How does a small protein hold on to a helical surface where greasy side chains lie among charged and polar ones? It must cover the nonpolar patches without stranding a charge or crowding a neighbour. The target here is a DUF4142 domain-containing protein from Armatimonadota, and the binder is a 66-residue minibinder with two helices.

Target sequence: MSRWMCVVSVLLLGGCGSDSSKAGVSAPASSPPTSMGSPATPEERLFESLRSAAFQFAASVTGIESSLEEARGLAASSAVSAETKEALADVIDYLDSAGSIVSELTDIVPSRSDLAVQFKNYKKKRESHALTAEDALADLQECRGLLSSIVESTPVGRASGVEHLLSVIEVNIQDVEGALRTLTEDLD

Starting binder: DSFIQDVQQFVQSFQRYVSLLISLIEAASSSDDDDDDALAEYISRLEIFFDNFVKALPKLLKKFND

Predicted structure:
């Protein structure tokens, strides 16, 4: 009960995230005109690229874990057909694979000193990480295809659980696609 | 700057997941013949998701807080 009330409280505080921009953030004269720092070096740009991707992969890991819980719950439900359970077993396998891949990709950021010493090596590894992310994305896309097929073959109003899982998978895909764009973006 | 943008992006992704779970909870709680088991399941998913967020974000902040 108290855990449930804590979760509800967080939803009320965090879920109301309509940050409508305040009309007139005043202080046009107080904005610093120019950054006090130097332009980013190639090493700093590489570090920031890897860090940005790692944040996006971390979001996807937590989202894929949620998708796995949801898929397993649906597969165990007496409300879904044996045919749907068989397809969900494949979805679970793809989610496990994608989750394993993305989990490793959350740990791609070296120390700044290591990156500086081995800059060319980490620049090449960034390309390798992008290829690895494509493998995870392919697994998630297989999940999307299987879930879409289930929805199309299920009578209207009987696929709401699968439709919700499909929506969560779409967010998983968005996170991995964002990370992949970050890893393939030109550093110059 | 760029670090703050990375954190904001991470939080925005979590907000998208929370919005999806809220829509399930709202649908389940507005039903006449409401299935209390479904509502409990959706709240449990939100708890698990929040626990994962609580574990992930501090690790990222500590690793990259420089």
């Amino acid at each position: 009960m108290s855990r449930w009330m804590c979760v509800v409280s967080v939803l009320l505080l965090g879920g109301c995230g309509s940050d409508s921009s305040k009309a007139g953030v005043s202080a046009p004269a107080s904005s610093p005109p120019t950054s006090m720092g130097s332009p980013a070096t190639p090493e700093e740009r590489l570090f920031e690229s890897l860090r940005s991707a790692a944040f996006q992969f971390a979001a996807s890991v937590t989202g894929i874990e949620s998708s796995l819980e949801e898929a397993r719950g649906l597969a165990a439900s007496s409300a879904v057909s044996a045919e749907t359970k068989e397809a969900l077993a494949d979805v679970i396998d793809y989610l496990d694979s994608a989750g394993s891949i993305v989990s490793e990709l959350t740990d791609i950021v070296p120390s700044r000193s290591d990156l500086a010493v081995q800059f060319k090596n980490y620049k090449k590894k960034r390309e390798s990480h992008a290829l690895t992310a494509e493998d995870a994305l392919a697994d998630l896309q297989e999940c999307r295809g299987l879930l879409s097929s289930i929805v199309e073959s299920t009578p209207v109003g009987r696929a709401s659980g699968v439709e919700h899982l499909l929506s969560v998978i779409e967010v998983n895909i968005q996170d991995v696609e964002g990370a992949l764009r970050t890893l393939t973006e030109d550093l110059d | 700057d760029s670090f703050i943008q990375d954190v904001q992006q991470f939080v925005q992704s979590f907000q998208r997941y929370v919005s999806l779970l809220i829509s399930l909870i709202e649908a389940a709680s507005s039903s006449d013949d409401d299935d209390d088991d479904a509502l409990a399941e959706y709240i449990s998913r939100l708890e698990i998701f929040f626990d994962n967020f609580v574990k992930a974000l501090p690790k990222l902040l500590k690793k990259f807080n420089d």

All structures and effects described here are computed, not measured by experiment. Every mutation is in the binder, and each mutant is compared with the baseline, the best design so far.

What does p.Ile4Glu + p.Phe50Gln + p.Lys63Arg do to the binder's affinity for the target?

Prediction: It lowers it sharply. In the baseline, binder Lys63 on the second helix forms a salt bridge with target Asp107, while Ile4 and Phe50 make no lasting contact with the target. The mutant has no reliable bound arrangement. Making two hydrophobic positions polar may disturb the binder's own packing, but the three mutations cannot be separated.

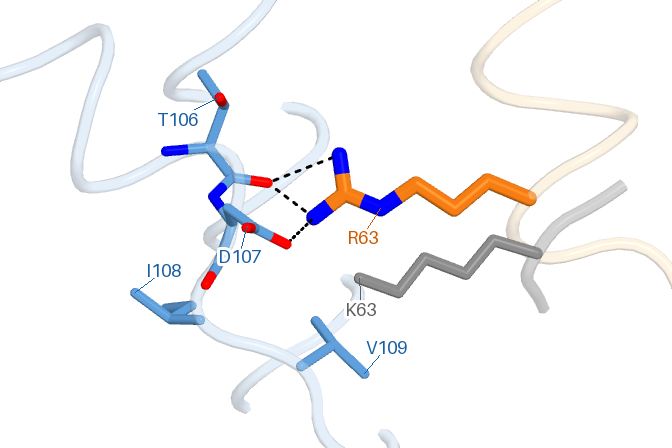
Close-up of p.Lys63Arg near target Thr106 and Asp107, with the old side chain gray, the new one orange and the target's residues blue. The close-ups each come from a single predicted structure, whose polar contacts are dashed; only those that persist from model to model count as bonds in the text.

Can you tell whether p.Ile22Thr + p.Lys63Arg compromises binding?

Prediction: Yes, binding is compromised. Binder Arg63 keeps the salt bridge to target Asp107 and also packs against it, and position 22 stays clear of the target. Binder Leu20 and Phe50 pick up target Val171 and Val7, respectively, while Ile43 loses target Trp4. These exchanges do not clearly explain the decline.

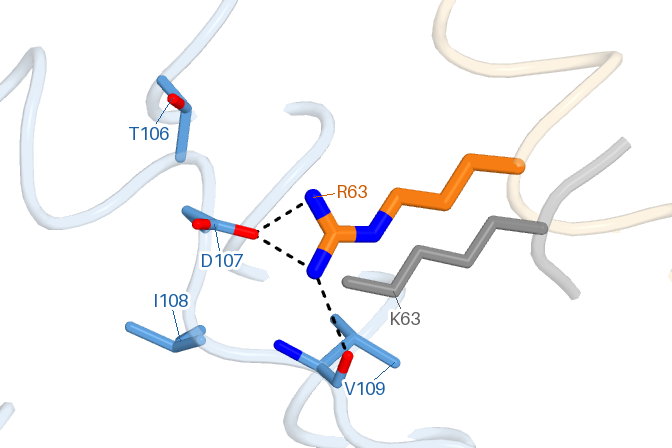
Close-up of p.Lys63Arg with target Thr106, Asp107, Ile108 and Val109.

Does p.Phe50Gln alone hurt binding?

Prediction: Yes, it hurts badly, leaving no dependable model of the complex. Binder Phe50 has no steady target partner in this baseline, so lost contacts offer no explanation. Its ring may help support this particular version of the helical pair.

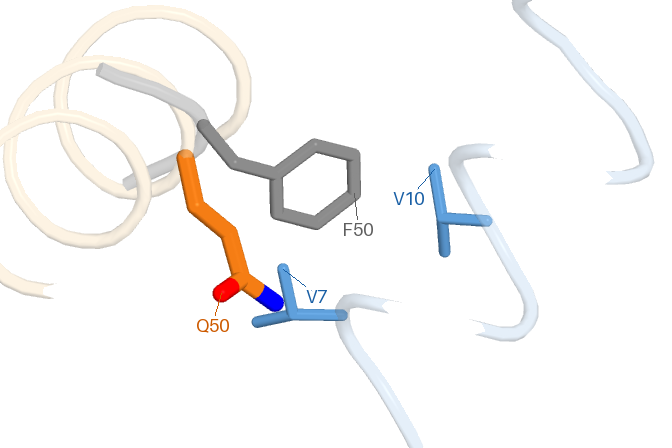
Close-up of p.Phe50Gln, overlaid on the baseline's pose, with target Val7 and Val10.

Suppose we introduce p.Leu21Phe + p.Ile22Thr + p.Leu24Tyr. What happens to binding?

Prediction: Binding increases. On the binder's first helix, Leu21 only grazes target His164, whereas Phe21 packs against it. Tyr24 keeps the His164 contact of Leu24 and extends to target Ser160 and Gly161, while Thr22 has no steady partner. Target Glu70 gains packing from binder Tyr42 but loses its salt bridge with Arg45.

Broad aromatic rings plausibly suit a flat histidine and the space beside a glycine, though no single mutation can take the credit. All three enter the baseline.

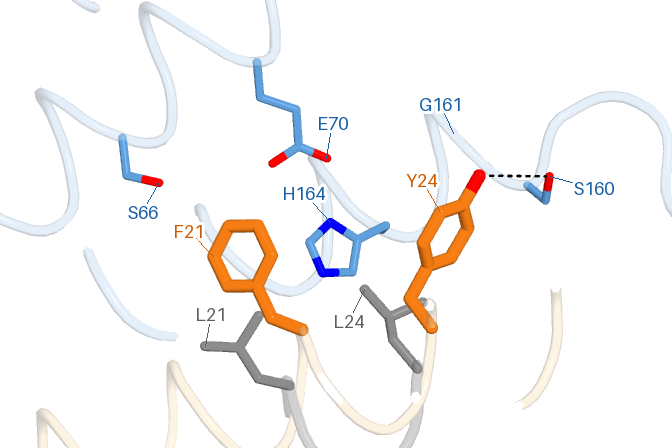
Close-up of p.Leu21Phe and p.Leu24Tyr with target Ser160, Gly161 and His164.

What does p.Val11Phe + p.Phe14Asn + p.Lys63Arg do to affinity?

Prediction: It lowers it greatly. In the baseline, binder Val11 and Phe14 both rest on target Leu11, and Lys63 engages target Asp107 and the backbone of Thr106. The mutant cannot be placed with confidence. Enlarging one nonpolar side chain while making its neighbour small and polar could spoil the fit around that leucine.

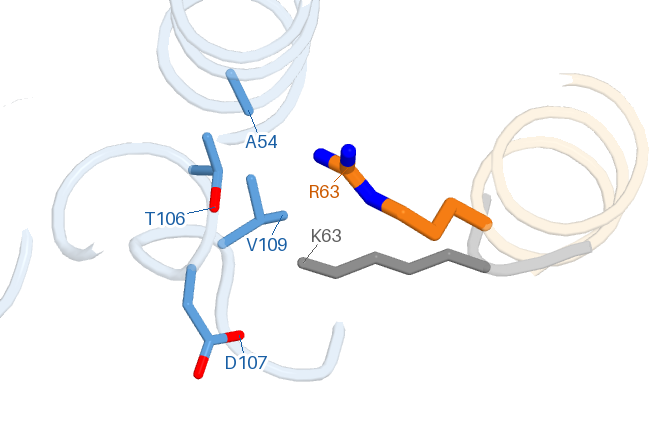
Close-up of p.Lys63Arg, overlaid on the baseline's pose, with target Thr106 and Asp107.

Is binding compromised by p.Arg16Tyr + p.Tyr17Val + p.Phe53Trp?

Prediction: Yes, severely, and no credible binding mode remains. In the baseline, binder Arg16 pairs with target Asp175, hydrogen-bonds to Gln174 and lies against Val171. Binder Tyr17 covers target Gly63, Val168 and Val171 and hydrogen-bonds to Asn172 and Asp175, while Phe53 sits on target Ala59 and Thr62. Losing the charge pair or accommodating a bulkier tryptophan could be costly, but neither is tested alone.

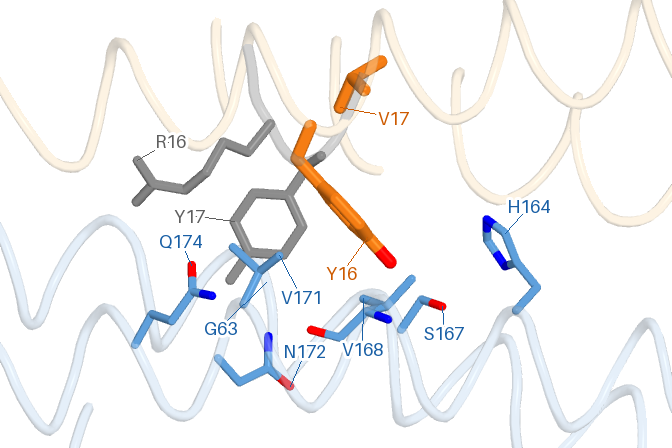
Close-up of p.Arg16Tyr and p.Tyr17Val, overlaid on the baseline's pose, with target Val168, Val171, Asn172 and Gln174.

Does p.Gln9Ile hurt the binder's hold on the target?

Prediction: Yes, it hurts binding. Binder Gln9 only brushes target Ser52 and Gln56. Ile9 packs on Gln56, but farther along the helix, binder Tyr17 loses its hydrogen bond to the target's Asn172 backbone. Isoleucine's side chain cannot hydrogen-bond, so this polar patch may prefer glutamine despite the added packing.

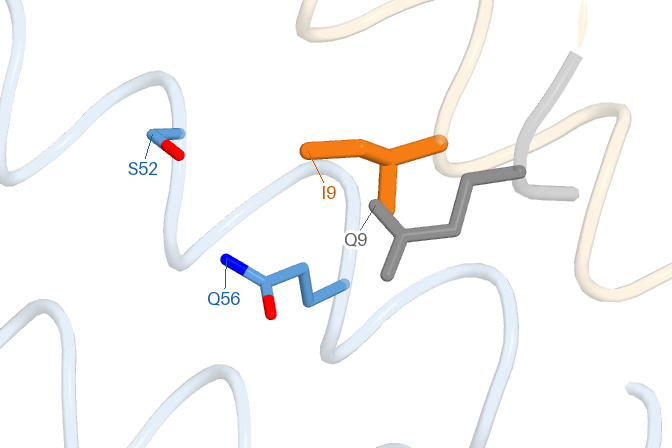
Close-up of p.Gln9Ile with target Ser52 and Gln56.

If we introduce p.Arg45Leu, what happens to binding?

Prediction: Binding increases. Binder Arg45, on the second helix, packs on target Glu70 but no longer forms a salt bridge in this baseline. Leu45 lies against both Glu69 and Glu70. Glutamates have nonpolar stems, which a compact, helix-friendly leucine may cover better than an unpaired arginine does.

Elsewhere, binder Phe21 reaches target Val168, Tyr24 trades packing on target Gly161 for a hydrogen bond to its backbone, and Phe49 leaves target Ser66. Leu45 is carried forward.

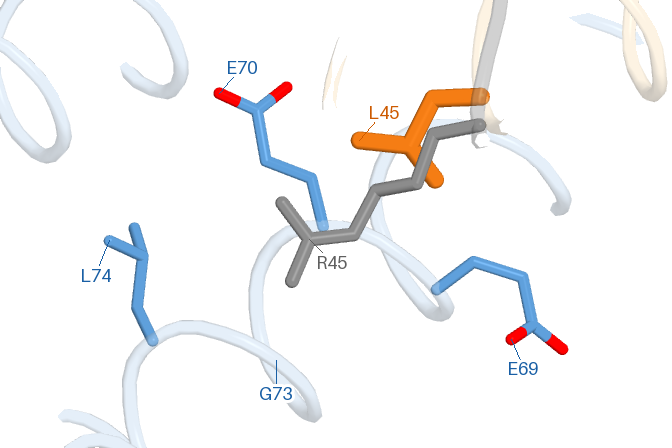
Close-up of p.Arg45Leu with target Glu69, Glu70, Gly73 and Leu74.

What does p.Ser13Arg + p.Phe21Leu + p.Tyr42Asn do to affinity?

Prediction: It lowers it steeply, and the complex becomes too uncertain to read. In the baseline, binder Ser13 hydrogen-bonds to target Asp175, Phe21 covers target His164 and Val168, and Tyr42 spans target Glu70 and His164, hydrogen-bonding to the glutamate. The mutant removes two rings from around His164 and puts a long side chain where a short one fits. Either could contribute.

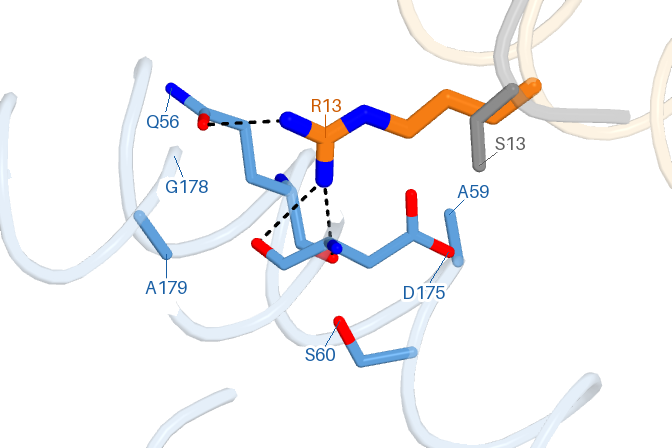
Close-up of p.Ser13Arg with target Gln56, Ala59 and Asp175.

Would you say p.Tyr17Thr + p.Ala56Thr compromises binding?

Prediction: It doesn't; it strengthens it. Binder Thr17 only skims target Val168 and Val171, giving up the tyrosine's packing and its hydrogen bonds to Asn172 and Asp175. Binder Thr56 lightly touches target Ala58 and Thr62, where alanine has no steady contact. Binder Phe49 regains target Ser66, Tyr24 returns from hydrogen bonding to packing at target Gly161, and Phe21 loses target Val168.

The contacts alone do not account for the gain. A smaller residue at 17 might let the helices settle more comfortably, or Thr56 might help. Both join the baseline.

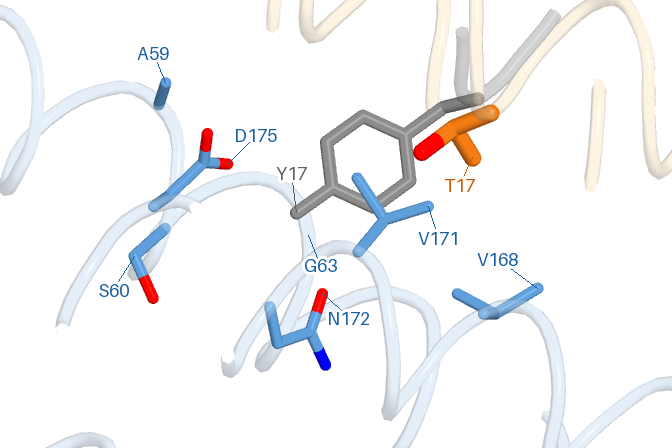
Close-up of p.Tyr17Thr with target Gly63, Val168, Val171, Asn172 and Asp175.

Does p.Phe21Val hurt binding?

Prediction: Yes, it hurts a great deal. Binder Phe21 packs on target His164, which Val21 scarcely reaches, and the binder shifts position. Its Leu20 loses a backbone hydrogen bond to His164 and packing on target Val168, and Tyr24 loses its hydrogen bond to target Ser160. A new contact between binder Ile48 and target Glu69 does not compensate. This single mutation suggests that position 21 needs enough reach to seat the surrounding helix.

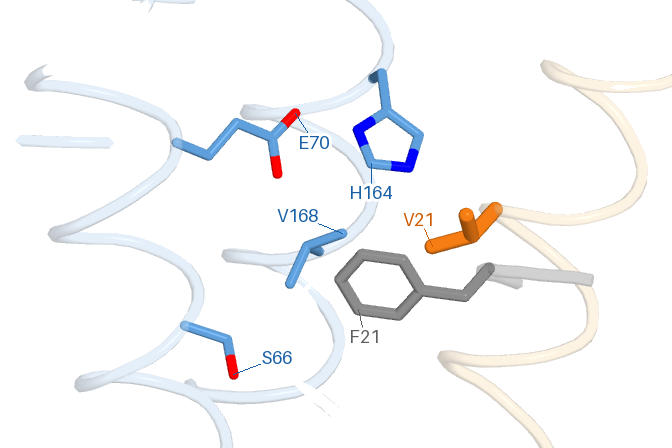
Close-up of p.Phe21Val with target Ser66, Glu70, His164 and Val168.

Say we introduce p.Val18Ser + p.Lys63Arg + p.Asp66Asn. What happens to binding?

Prediction: Binding stays about the same. Binder position 18 loses only a faint touch on target Val7. Arg63 retains the salt bridge to target Asp107 and adds a hydrogen bond to the Thr106 backbone, while Asn66 gives up the salt bridge to target Arg112. Binder Tyr24 also bonds to the target's Gly161 backbone. Gains and losses may cancel, and the baseline stands.

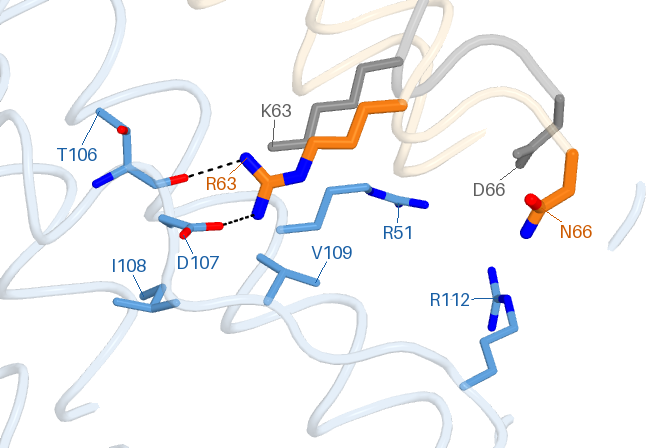
Close-up of p.Lys63Arg and p.Asp66Asn with target Thr106, Asp107 and Arg112.

What does p.Phe14Tyr + p.Leu20Ala + p.Leu45Asp do to affinity?

Prediction: It lowers it drastically, with no trustworthy bound structure. Binder Phe14 has no steady target contact in this baseline, but Leu20 lies on target Ser167 and Val168, and Leu45 on target Glu69 and Glu70. Alanine would cover less surface, and aspartate would bring a negative charge up to two glutamates. Both are plausible causes.

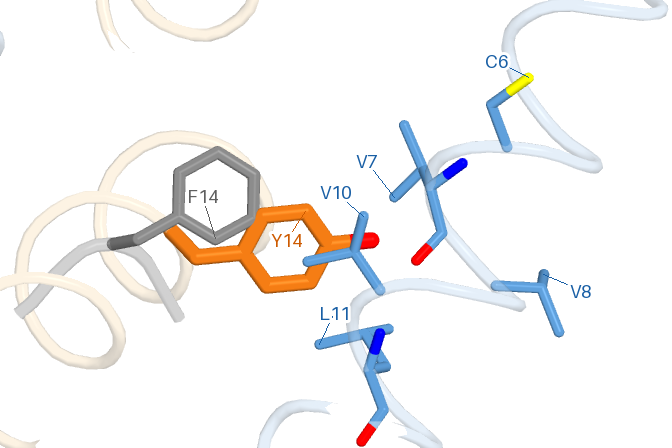
Close-up of p.Phe14Tyr, overlaid on the baseline's pose, with target Val7, Val10 and Leu11.

Can you tell if p.Phe10Tyr + p.Ile25Met + p.Phe49Ser compromises binding?

Prediction: Yes, binding is heavily compromised. Binder Tyr10 keeps the phenylalanine's contacts with target Phe55, Ala58 and Ala59. However, Met25 loses the isoleucine's hold on target Trp4, and Ser49 hardly meets target Thr62 and Ser66, which Phe49 covers. Binder Asn52 gains a hydrogen bond to target Glu65, but Tyr24 and Tyr42 lose theirs, and Arg16 leaves target Val171. Thinner packing probably contributes, as might a hydroxyl on a nonpolar patch.

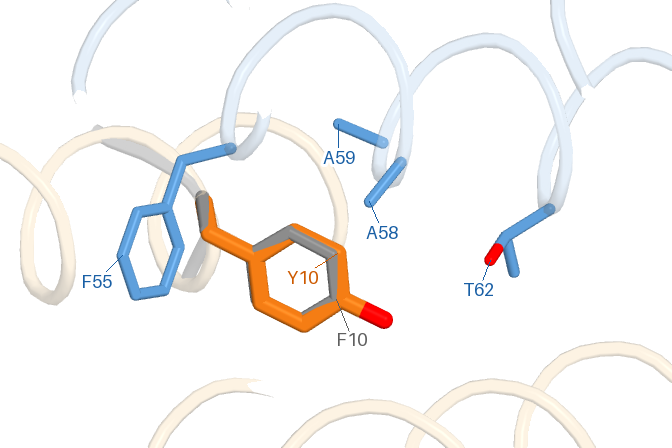
Close-up of p.Phe10Tyr with target Phe55, Ala58, Ala59 and Thr62.

Does p.Asp36Leu hurt binding?

Prediction: No, binding is essentially unchanged. Binder position 36, on the second helix, makes no lasting target contact as either aspartate or leucine, which probably explains why so large a chemical change matters so little. The baseline keeps Asp36.

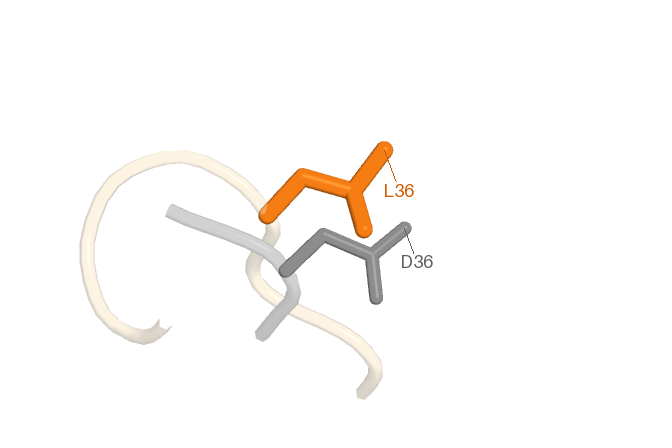
Close-up of p.Asp36Leu, with no target residue near enough to be drawn.

What happens to binding if we introduce p.Ser13Glu + p.Leu45Ile?

Prediction: Binding decreases sharply, and the binder finds no convincing position. Glu13 would put a negative charge beside target Asp175, the hydrogen-bond partner of binder Ser13. Isoleucine, branched near the backbone, may also fit target Glu69 and Glu70 less well than leucine. Both mutants that lengthen position 13 fare poorly, hinting at limited room, though each carries other mutations.

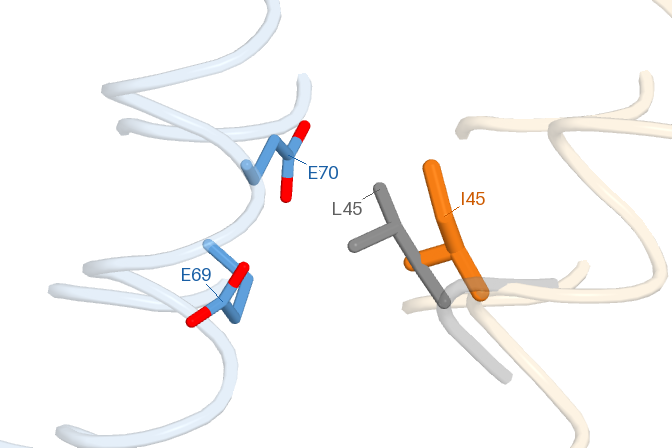
Close-up of p.Leu45Ile, overlaid on the baseline's pose, with target Glu69 and Glu70.

What does p.Phe50Gln do to affinity in the present baseline?

Prediction: Nothing meaningful; affinity holds steady. Binder Phe50 now packs on target Val7 and Val10, and Gln50 instead meets target Trp4. The same mutation is very damaging in the starting design, so its effect depends on the background, perhaps because the improved interface can now absorb it. Phe50 stays.

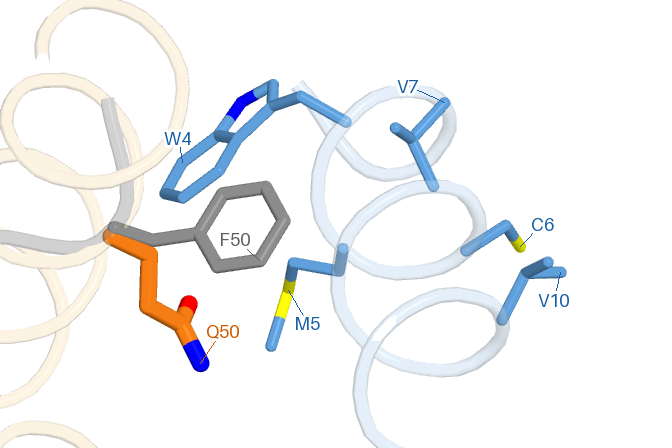
Close-up of p.Phe50Gln with target Trp4, Val7 and Val10.

The best design carries p.Tyr17Thr + p.Leu21Phe + p.Ile22Thr + p.Leu24Tyr + p.Arg45Leu + p.Ala56Thr. It is predicted to bind far better than the start, with a confidently modelled interface.

Final binder: DSFIQDVQQFVQSFQRTVSLFTSYIEAASSSDDDDDDALAEYISLLEIFFDNFVKTLPKLLKKFND

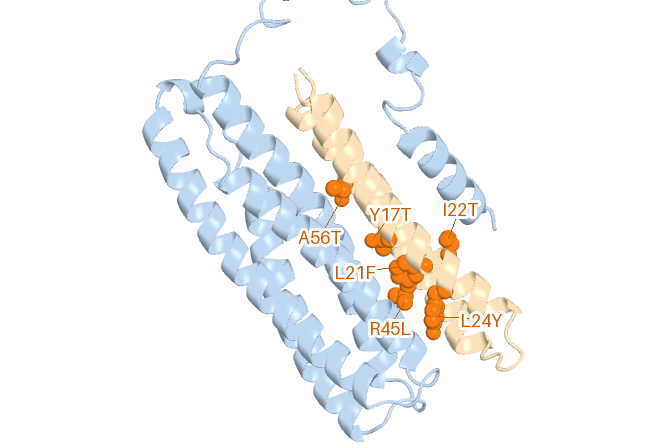
The whole final complex, with the target pale blue, the binder pale orange and the side chains that differ from the start as orange spheres.

So what does this target want? The predictions favor aromatic cover around target His164 from binder Phe21, Tyr24 and Tyr42, with Leu20 alongside. The evidence is most direct at position 21. They also favor leucine at binder position 45, against target Glu69 and Glu70, and the threonines at 17 and 56 as a pair.

Binder Phe3, Val7, Phe10, Leu60 and Phe64 form a hydrophobic cluster around target Phe55, though this is largely untested. Binder Phe49 covers target Thr62 and Ser66, and Ile25 meets target Trp4. The favored design keeps polar Gln9 by target Gln56 and small Ser13 by target Asp175, with salt bridges from binder Asp6, Arg16 and Lys63 to target Arg51, Asp175 and Asp107, respectively.

The predictions argue against valine at binder position 21 and isoleucine at 9. More tentatively, they discourage shrinking 20 or 49, lengthening 13, and placing acids opposite the target's own carboxylates.